The target is the integrase zinc-binding domain-containing protein from Solanum verrucosum, possibly just one domain of it.

Target sequence: MVHNGSESQFVMDVKFKQDLDHLLVELKEFVLKRSVEAFSQGGDGVLRYQGQLCVPDDDGLREQILEEAHSSRYSIHPGATKMYHDLREVYWWNGMKRDIEGFVAKCPNCQQVKAT

Starting minibinder: QFSPKARKIFHKYLAEVLVNGGKNEDKAIAEMEKALRSNGFPEEEIEAMIKRFREIVEDFKEQQQ

This is the structural model for those sequences.
């Protein structure tokens, strides 16, 4: 769970890894050069999309978020639509909706078709 | 799969589309294609990059709903 305005080790880890993501680096450069409405870099140096934390494509960080949201927050493995609506309140990355759909489609518990 | 130079060109134009809210995709692709061709990249790689570019922008627009 992300706290409003709080700095955490997770947010600092994301900040560091944003500079390893080629797309996010280009977005930061645009934000530094001109006023961009949807993307912003706060005083903490963290890139956000409409206030949501931009999550880099780095070493399974996105997968870690998906696993936590699907398993630990919800005991019943929420479907892709609900999971997306919950996660988009906090996080952004391009292709996040598609990644969530793929994650849910591959989940063993969600693939267990009940013979009822 | 794309070389470092090709990826840099790709992400430059992709970022521009995203900061503009997903607008002007066709113009950005045309400019990216011109830049890639000017740098000597083969047509096969350029076509693959255009396909990937359009997929990413489509995903972005779907997430804006």
């Amino acid at each position: 769970m992300v706290h409003n305005g709080s700095e955490s080790q997770f947010v600092m880890d994301v900040k560091f890894k944003q500079d390893l993501d080629h797309l996010l680096v280009e977005l930061k450069e645009f934000v530094l050069k001109r006023s961009v409405e949807a993307f912003s870099q706060g005083g903490d140096g963290v890139l956000r999309y409409q206030g949501q934390l931009c999550v880099p494509d780095d070493d399974g960080l996105r997968e870690q978020i998906l696993e936590e949201a699907h398993s630990s927050r919800y005991s019943i493995h929420p479907g892709a639509t609900k999971m997306y609506h919950d996660l988009r309140e906090v996080y952004w990355w391009n292709g996040m909706k598609r990644d969530i759909e793929g994650f849910v489609a591959k989940c063993p518990n969600c693939q267990q078709v009940k013979a009822t | 799969q794309f070389s470092p130079k090709a990826r840099k060109i790709f992400h430059k134009y992709l970022a521009e589309v995203l900061v503009n809210g997903g607008k002007n995709e066709d113009k950005a692709i045309a400019e990216m294609e011109k830049a890639l061709r000017s740098n000597g990249f083969p047509e096969e790689e350029i076509e693959a990059m255009i396909k990937r570019f359009r997929e990413i922008v489509e995903d972005f627009k779907e997430q804006q709903q």

All structures and binding effects described here were computed, not measured.

## Trial 1: Val19→Asp

Val19→Asp, in the binder's first helix, made the design far less likely to bind, by the model. Valine had packed against the target's Phe30 and Val36, whereas the variant could not be placed on the target with confidence. A carboxylate pressed against such nonpolar side chains gives up water without finding a partner, which probably explains the loss.

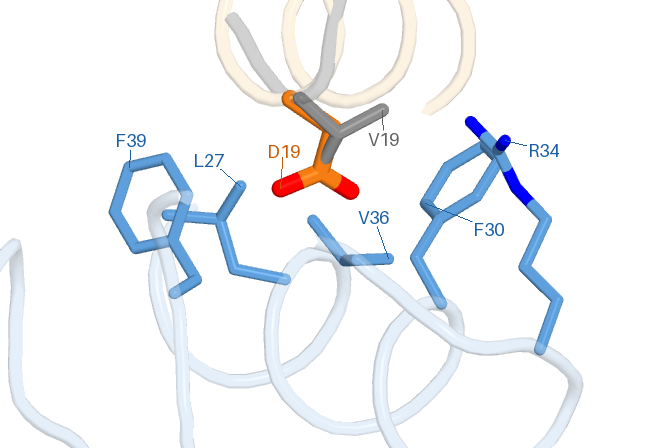
Val19→Asp overlaid on the parent's pose near target Phe30 and Val36, with the old side chain gray, the new one orange and the target's residues blue. Each close-up shows one of several predicted models, with close polar atoms joined by dashes; the description keeps to bonds found in a majority of the models.

## Trial 2: His11→Ile and Val19→Ile

With His11→Ile and Val19→Ile together in helix 1, the model rated binding much less likely. His11 had rested on the target's His22 and Leu23, and Val19 on its Phe30 and Val36, but the variant had no reliable pose. Isoleucine might have crowded position 19 or fitted poorly at position 11; the pair could not show which mutation was responsible.

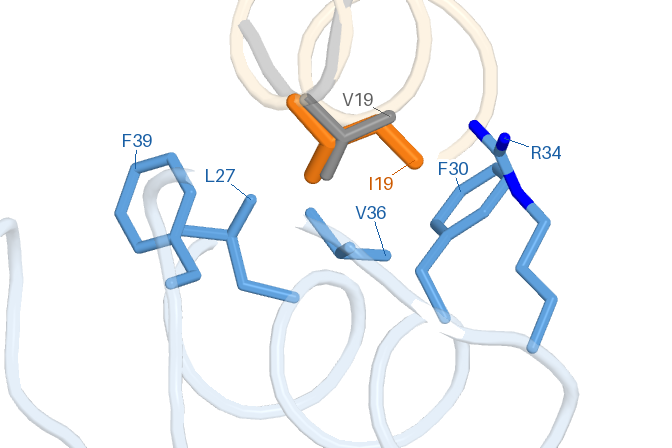
Val19→Ile laid onto the parent's pose, with target Leu27, Phe30, Val36 and Phe39.

## Trial 3: Gln63→Arg

Near the end of helix 3, Gln63→Arg sharply lowered the predicted likelihood of binding. The glutamine had hydrogen-bonded to the target backbone at Trp93, Gly95, Met96 and Lys97 while packing on Gly95 and Met96. With arginine, the model found no convincing complex. Arginine is longer and its side chain only donates hydrogen bonds, so it probably could not satisfy the backbone NH groups there.

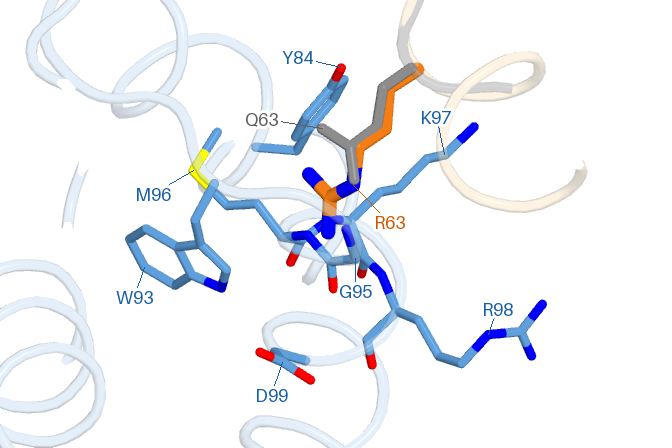
Gln63→Arg superimposed on the parent's pose, beside target Tyr84 and Trp93 through Asp99.

## Trial 4: Lys12→Arg

Lys12→Arg, in helix 1, left the design more likely to bind according to the model. Both side chains only grazed the target's Glu26 and Phe30, and both are positively charged, so the contacts did not explain the gain. The mutation was carried into the parent sequence.

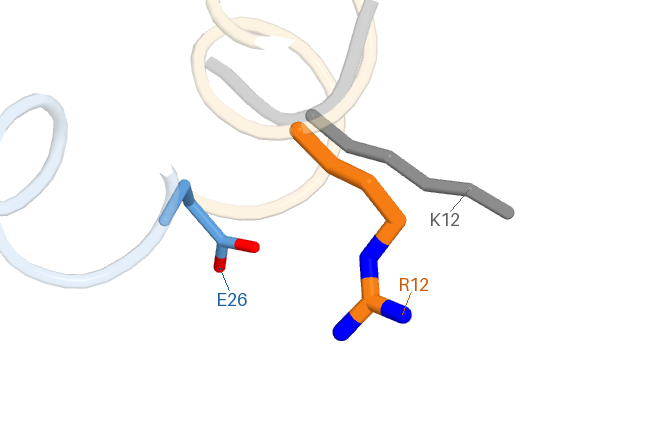
Lys12→Arg next to target Glu26.

## Trial 5: Lys34→Arg

The binder's Lys34→Arg, in helix 2, made no real difference to how likely the model found binding. Neither residue kept a steady contact with the target, and a swap that preserves charge away from the interface would be expected to do little. The parent sequence kept lysine.

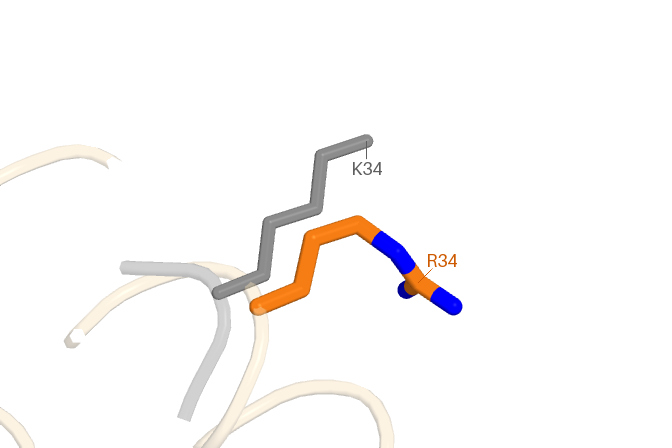
Lys34→Arg on the binder, with no target residue near enough to be drawn.

## Trial 6: Gln63→Leu

By the model, Gln63→Leu was far less likely to bind than the parent sequence. Leucine packed on the target's Tyr84 and its backbone bonded to the target's Arg88, but glutamine's hydrogen bonds to the Trp93–Lys97 backbone were gone. The binder's Ile56 and Asp59 also lost their contacts with target Asn94 and Gly95, and its Arg52 came close to the like-charged target Arg98. A side chain unable to accept hydrogen bonds apparently could not hold this end of helix 3 in place.

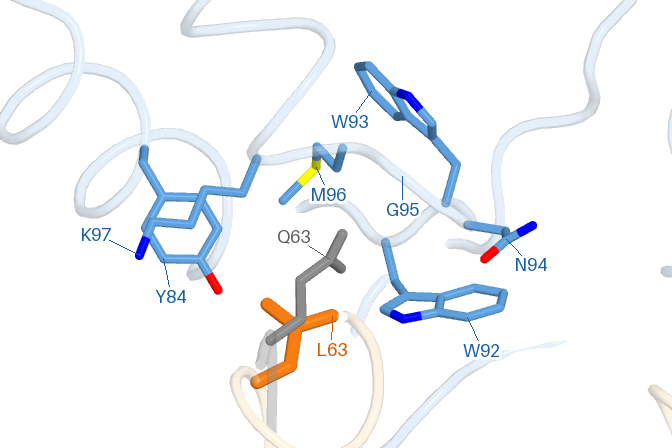
Gln63→Leu among target Tyr84 and Trp92 through Lys97.

## Trial 7: Lys8→Ala

Predicted binding became much less likely with Lys8→Ala in helix 1. Lysine had made only glancing contact with the target's Glu26, yet the variant had no dependable pose. Attraction between the opposite charges may have mattered, but so slight a contact did not account for so large a drop.

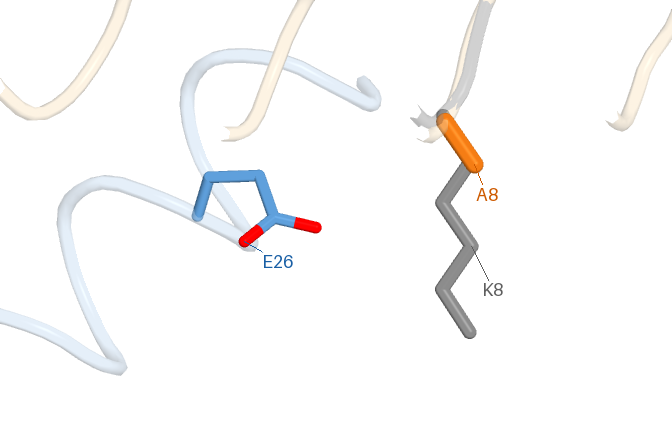
Lys8→Ala laid onto the parent's pose near target Glu26.

## Trial 8: Gln64→Met

Gln64→Met, at the tip of helix 3, was less likely to bind in the model's estimate. Glutamine had brushed the target's Tyr49, and methionine brushed both Tyr49 and Arg88. The binder's Phe60 gained packing on target Phe39, and its Glu62 a salt bridge with target Lys97. However, binder Ile56, Asp59 and Gln63 lost contacts with target Asn94, Gly95 and Tyr84, respectively. The helix seems to have settled less favorably, with little return from the added nonpolar side chain.

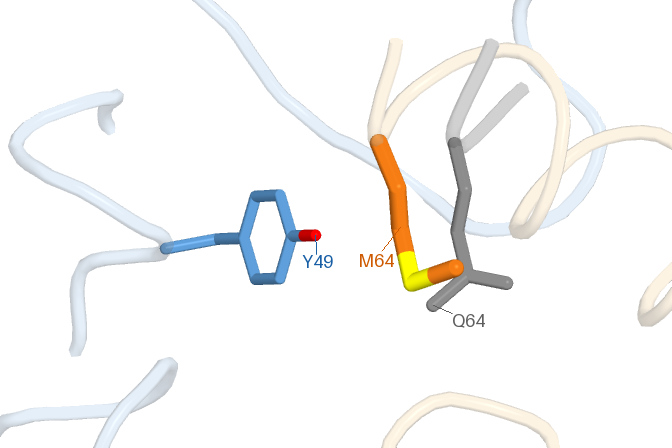
Gln64→Met beside target Tyr49.

## Trial 9: Arg7→Pro and Gln63→Glu

Combining Arg7→Pro in helix 1 with Gln63→Glu in helix 3 left the predicted chance of binding about level. Proline packed on the target's His22, which arginine had hardly reached. Glutamate kept the hydrogen bonds to the target backbone at Gly95, Met96 and Lys97, though the bonds to Trp93 and Tyr84 were lost. Like glutamine, and unlike arginine or leucine, it offers an accepting oxygen at the same reach, which may be what this site needs. The mutations could have offset each other, and neither was kept.

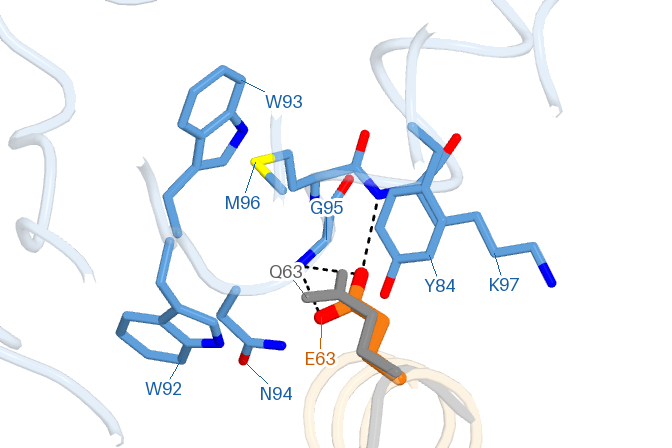
Gln63→Glu with target Tyr84 and Trp92 through Lys97.

## Trial 10: Asn20→Tyr and Asp59→Gln

Asn20→Tyr in helix 1 and Asp59→Gln in helix 3 together made binding far less likely, by the model. Position 20 was only in marginal contact with the target's Arg34, before and after. Asp59 had packed on target Gly95 and formed a salt bridge with target Arg98; glutamine lay against both but lacked the charge for the bridge. That loss was a plausible cause, although the tyrosine could not be ruled out.

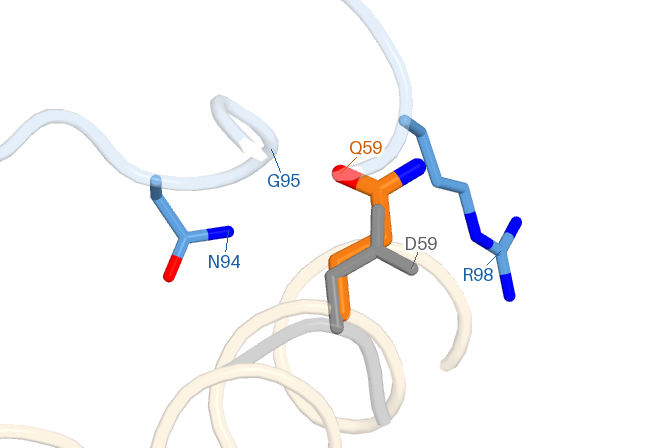
Asp59→Gln near target Asn94, Gly95 and Arg98.

## Trial 11: Leu18→Met and Lys61→Arg

The model judged Leu18→Met in helix 1, paired with Lys61→Arg in helix 3, more likely to bind. Leucine had packed on the target's Leu23 and Phe39, and methionine reached its Leu27 and Asn94 as well. Position 61 had no lasting target contact with either residue. The binder's Phe60 gained packing on target Phe39 and a backbone hydrogen bond to target Asn94, while its Gln63 lost the bond to target Tyr84.

A longer, flexible side chain may have filled this largely nonpolar site better, but neither mutation was tested alone. Both joined the parent sequence.

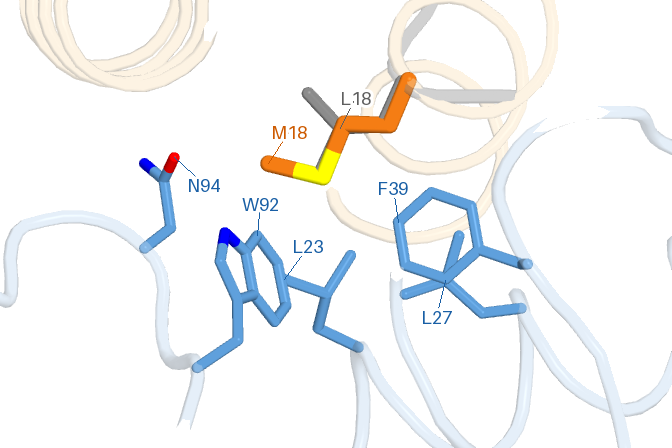
Leu18→Met among target Leu23, Leu27, Phe39, Trp92 and Asn94.

## Trial 12: Ile56→Asn

Ile56→Asn, in helix 3, raised the modelled likelihood of binding. Isoleucine had bonded to the target's Asn94 only through its backbone. Asparagine kept that bond and added one from its side-chain amide, though this alone did not establish the cause of the gain. Asn56 became part of the parent sequence.

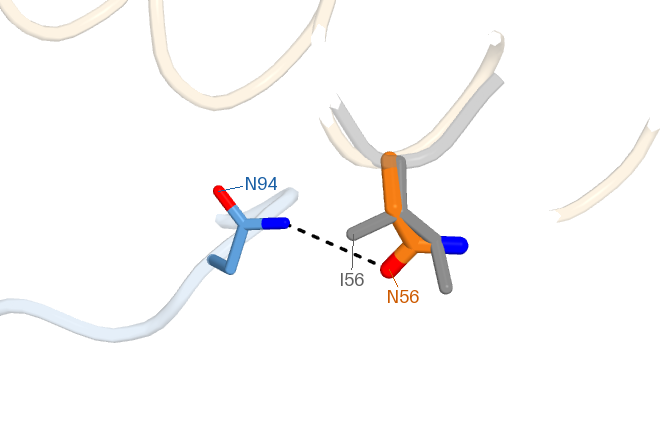
Ile56→Asn alongside target Asn94.

## Trial 13: His11→Ala

After His11→Ala in helix 1, the design was about as likely to bind as before, by the model. Alanine still packed on the target's His22 and Leu23, suggesting that the imidazole ring was dispensable. This did not settle trial 2, since a bulky, branched isoleucine could misfit where alanine does not. The parent sequence retained histidine.

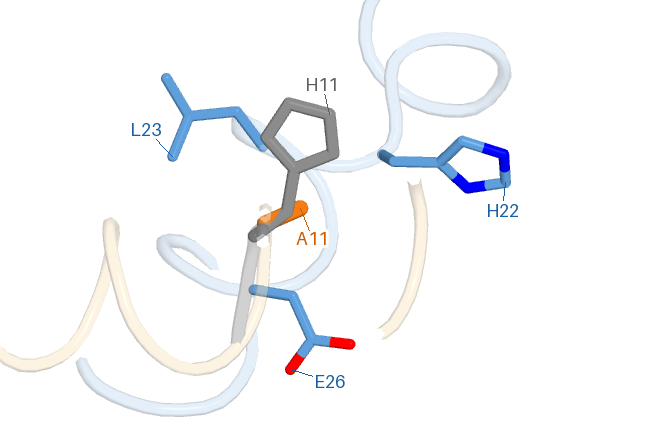
His11→Ala facing target His22, Leu23 and Glu26.

## Trial 14: Glu16→Gln

Glu16→Gln, also in helix 1, barely moved the predicted likelihood of binding. Both residues lay against the target's Phe30. That contact probably depended on the side chain's methylene groups, which the two share, and not on its charge. The mutation was not carried forward.

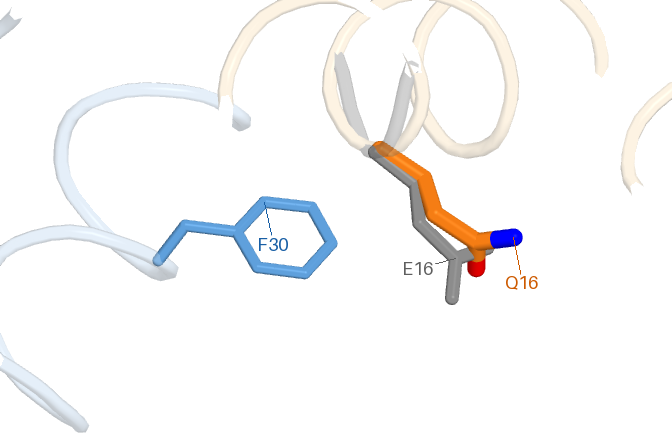
Glu16→Gln against target Phe30.

## Trial 15: Arg12→Pro

The model found Arg12→Pro neither more nor less likely to bind. In the current parent sequence, Arg12 packed on the target's Glu26, and proline did the same. Proline has no charge, so arginine's earlier advantage over lysine was probably not electrostatic. Its tolerance was surprising, because proline usually disrupts the middle of a helix. Arginine stayed.

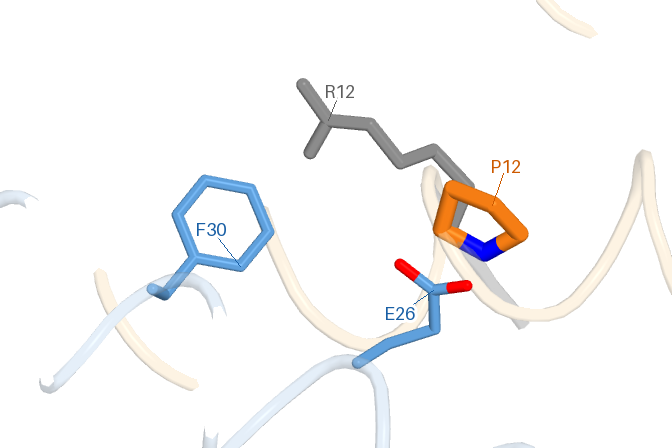
Arg12→Pro near target Glu26 and Phe30.

## Trial 16: Glu16→Lys

Reversing a charge with Glu16→Lys left the computed odds of binding essentially unchanged. Lysine packed on the target's Phe30 just as glutamate had. Negative, neutral and positive side chains had now performed alike here, supporting the idea that the ring touched mainly their nonpolar stems. The parent sequence kept Glu16.

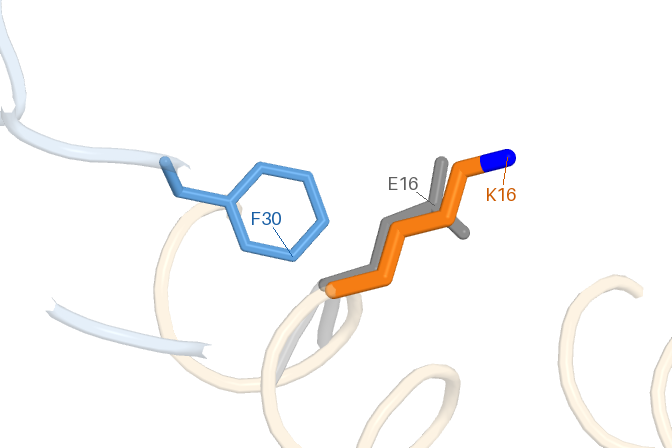
Glu16→Lys beside target Phe30.

## Trial 17: Arg7→Lys

Arg7→Lys, early in helix 1, was about as likely to bind as the parent sequence in the model's view. Either side chain only skimmed the target's His22, as befits a position at the edge of the interface. The binder's neighboring Lys8 formed a salt bridge with target Glu26, but this brought no clear benefit, and the mutation was not adopted.

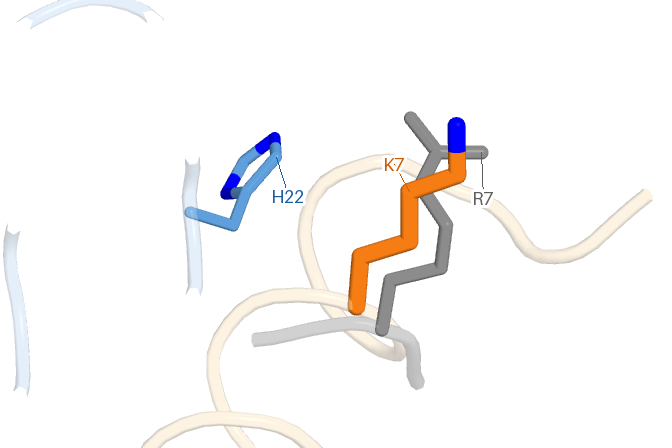
Arg7→Lys next to target His22.

## Trial 18: Asn56→Leu

With Asn56→Leu in helix 3, binding remained about equally likely, by the model. The backbone hydrogen bond to the target's Asn94 survived, the side-chain bond disappeared, and binder Lys8 gained a salt bridge with target Glu26. Asparagine's extra bond therefore did not appear essential. Asparagine and leucine both lack isoleucine's branch at the beta carbon, so removing that branch may have been what helped in trial 12. Asn56 was retained.

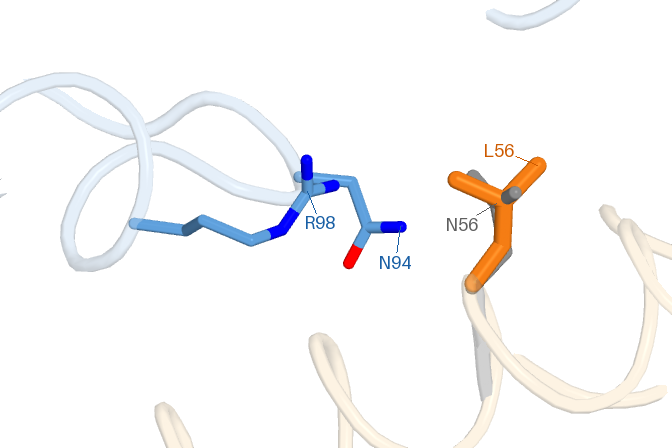
Asn56→Leu with target Asn94 and Arg98.

## The resulting design

The best design came from trial 12 and carried Lys12→Arg, Leu18→Met, Ile56→Asn and Lys61→Arg. By the model, it was far more likely to bind than the starting design, and its interface was predicted with confidence.

Final sequence: QFSPKARKIFHRYLAEVMVNGGKNEDKAIAEMEKALRSNGFPEEEIEAMIKRFRENVEDFREQQQ

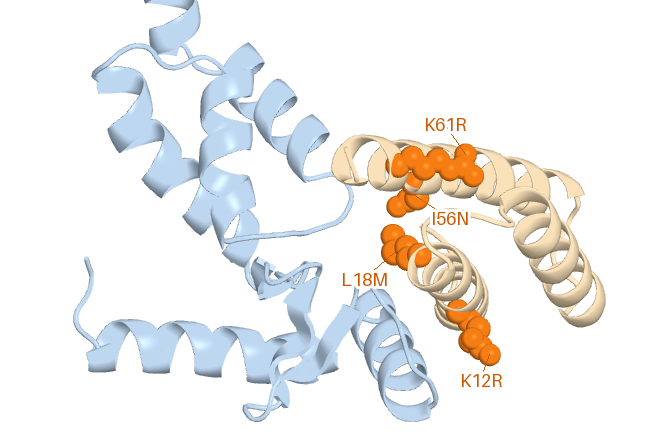
The final complex, with the target pale blue, the binder pale orange and side chains that differ from the start as orange spheres.

## What the predictions favor

The predictions favored nonpolar packing from binder helix 1 onto the target's Leu23, Leu27, Phe30, Val36 and Phe39. The binder's Leu14, Ala15, Met18 and Val19 formed this face, although Met18 was tested only alongside Arg61. Valine was the safest choice at position 19, where aspartate should be avoided and isoleucine remained suspect. Lys8, near target Glu26, was worth keeping for reasons the contacts left unclear. Binder positions 7, 11, 12 and 16 tolerated some substitution, though lysine at 12 fared worse than arginine.

On helix 3, the predictions favored a glutamine-sized hydrogen-bond acceptor at position 63, facing the target backbone at Gly95–Lys97. Glutamate appeared acceptable in a paired trial, whereas arginine and leucine were strongly disfavored. The binder's Phe60, never varied, supplied aromatic packing on target Phe39, Tyr49 and Trp92, and a negative charge at binder position 59 probably mattered opposite target Arg98. At position 56, whose backbone bonded to target Asn94, asparagine or leucine was preferable to isoleucine, and at position 64 glutamine was preferable to methionine.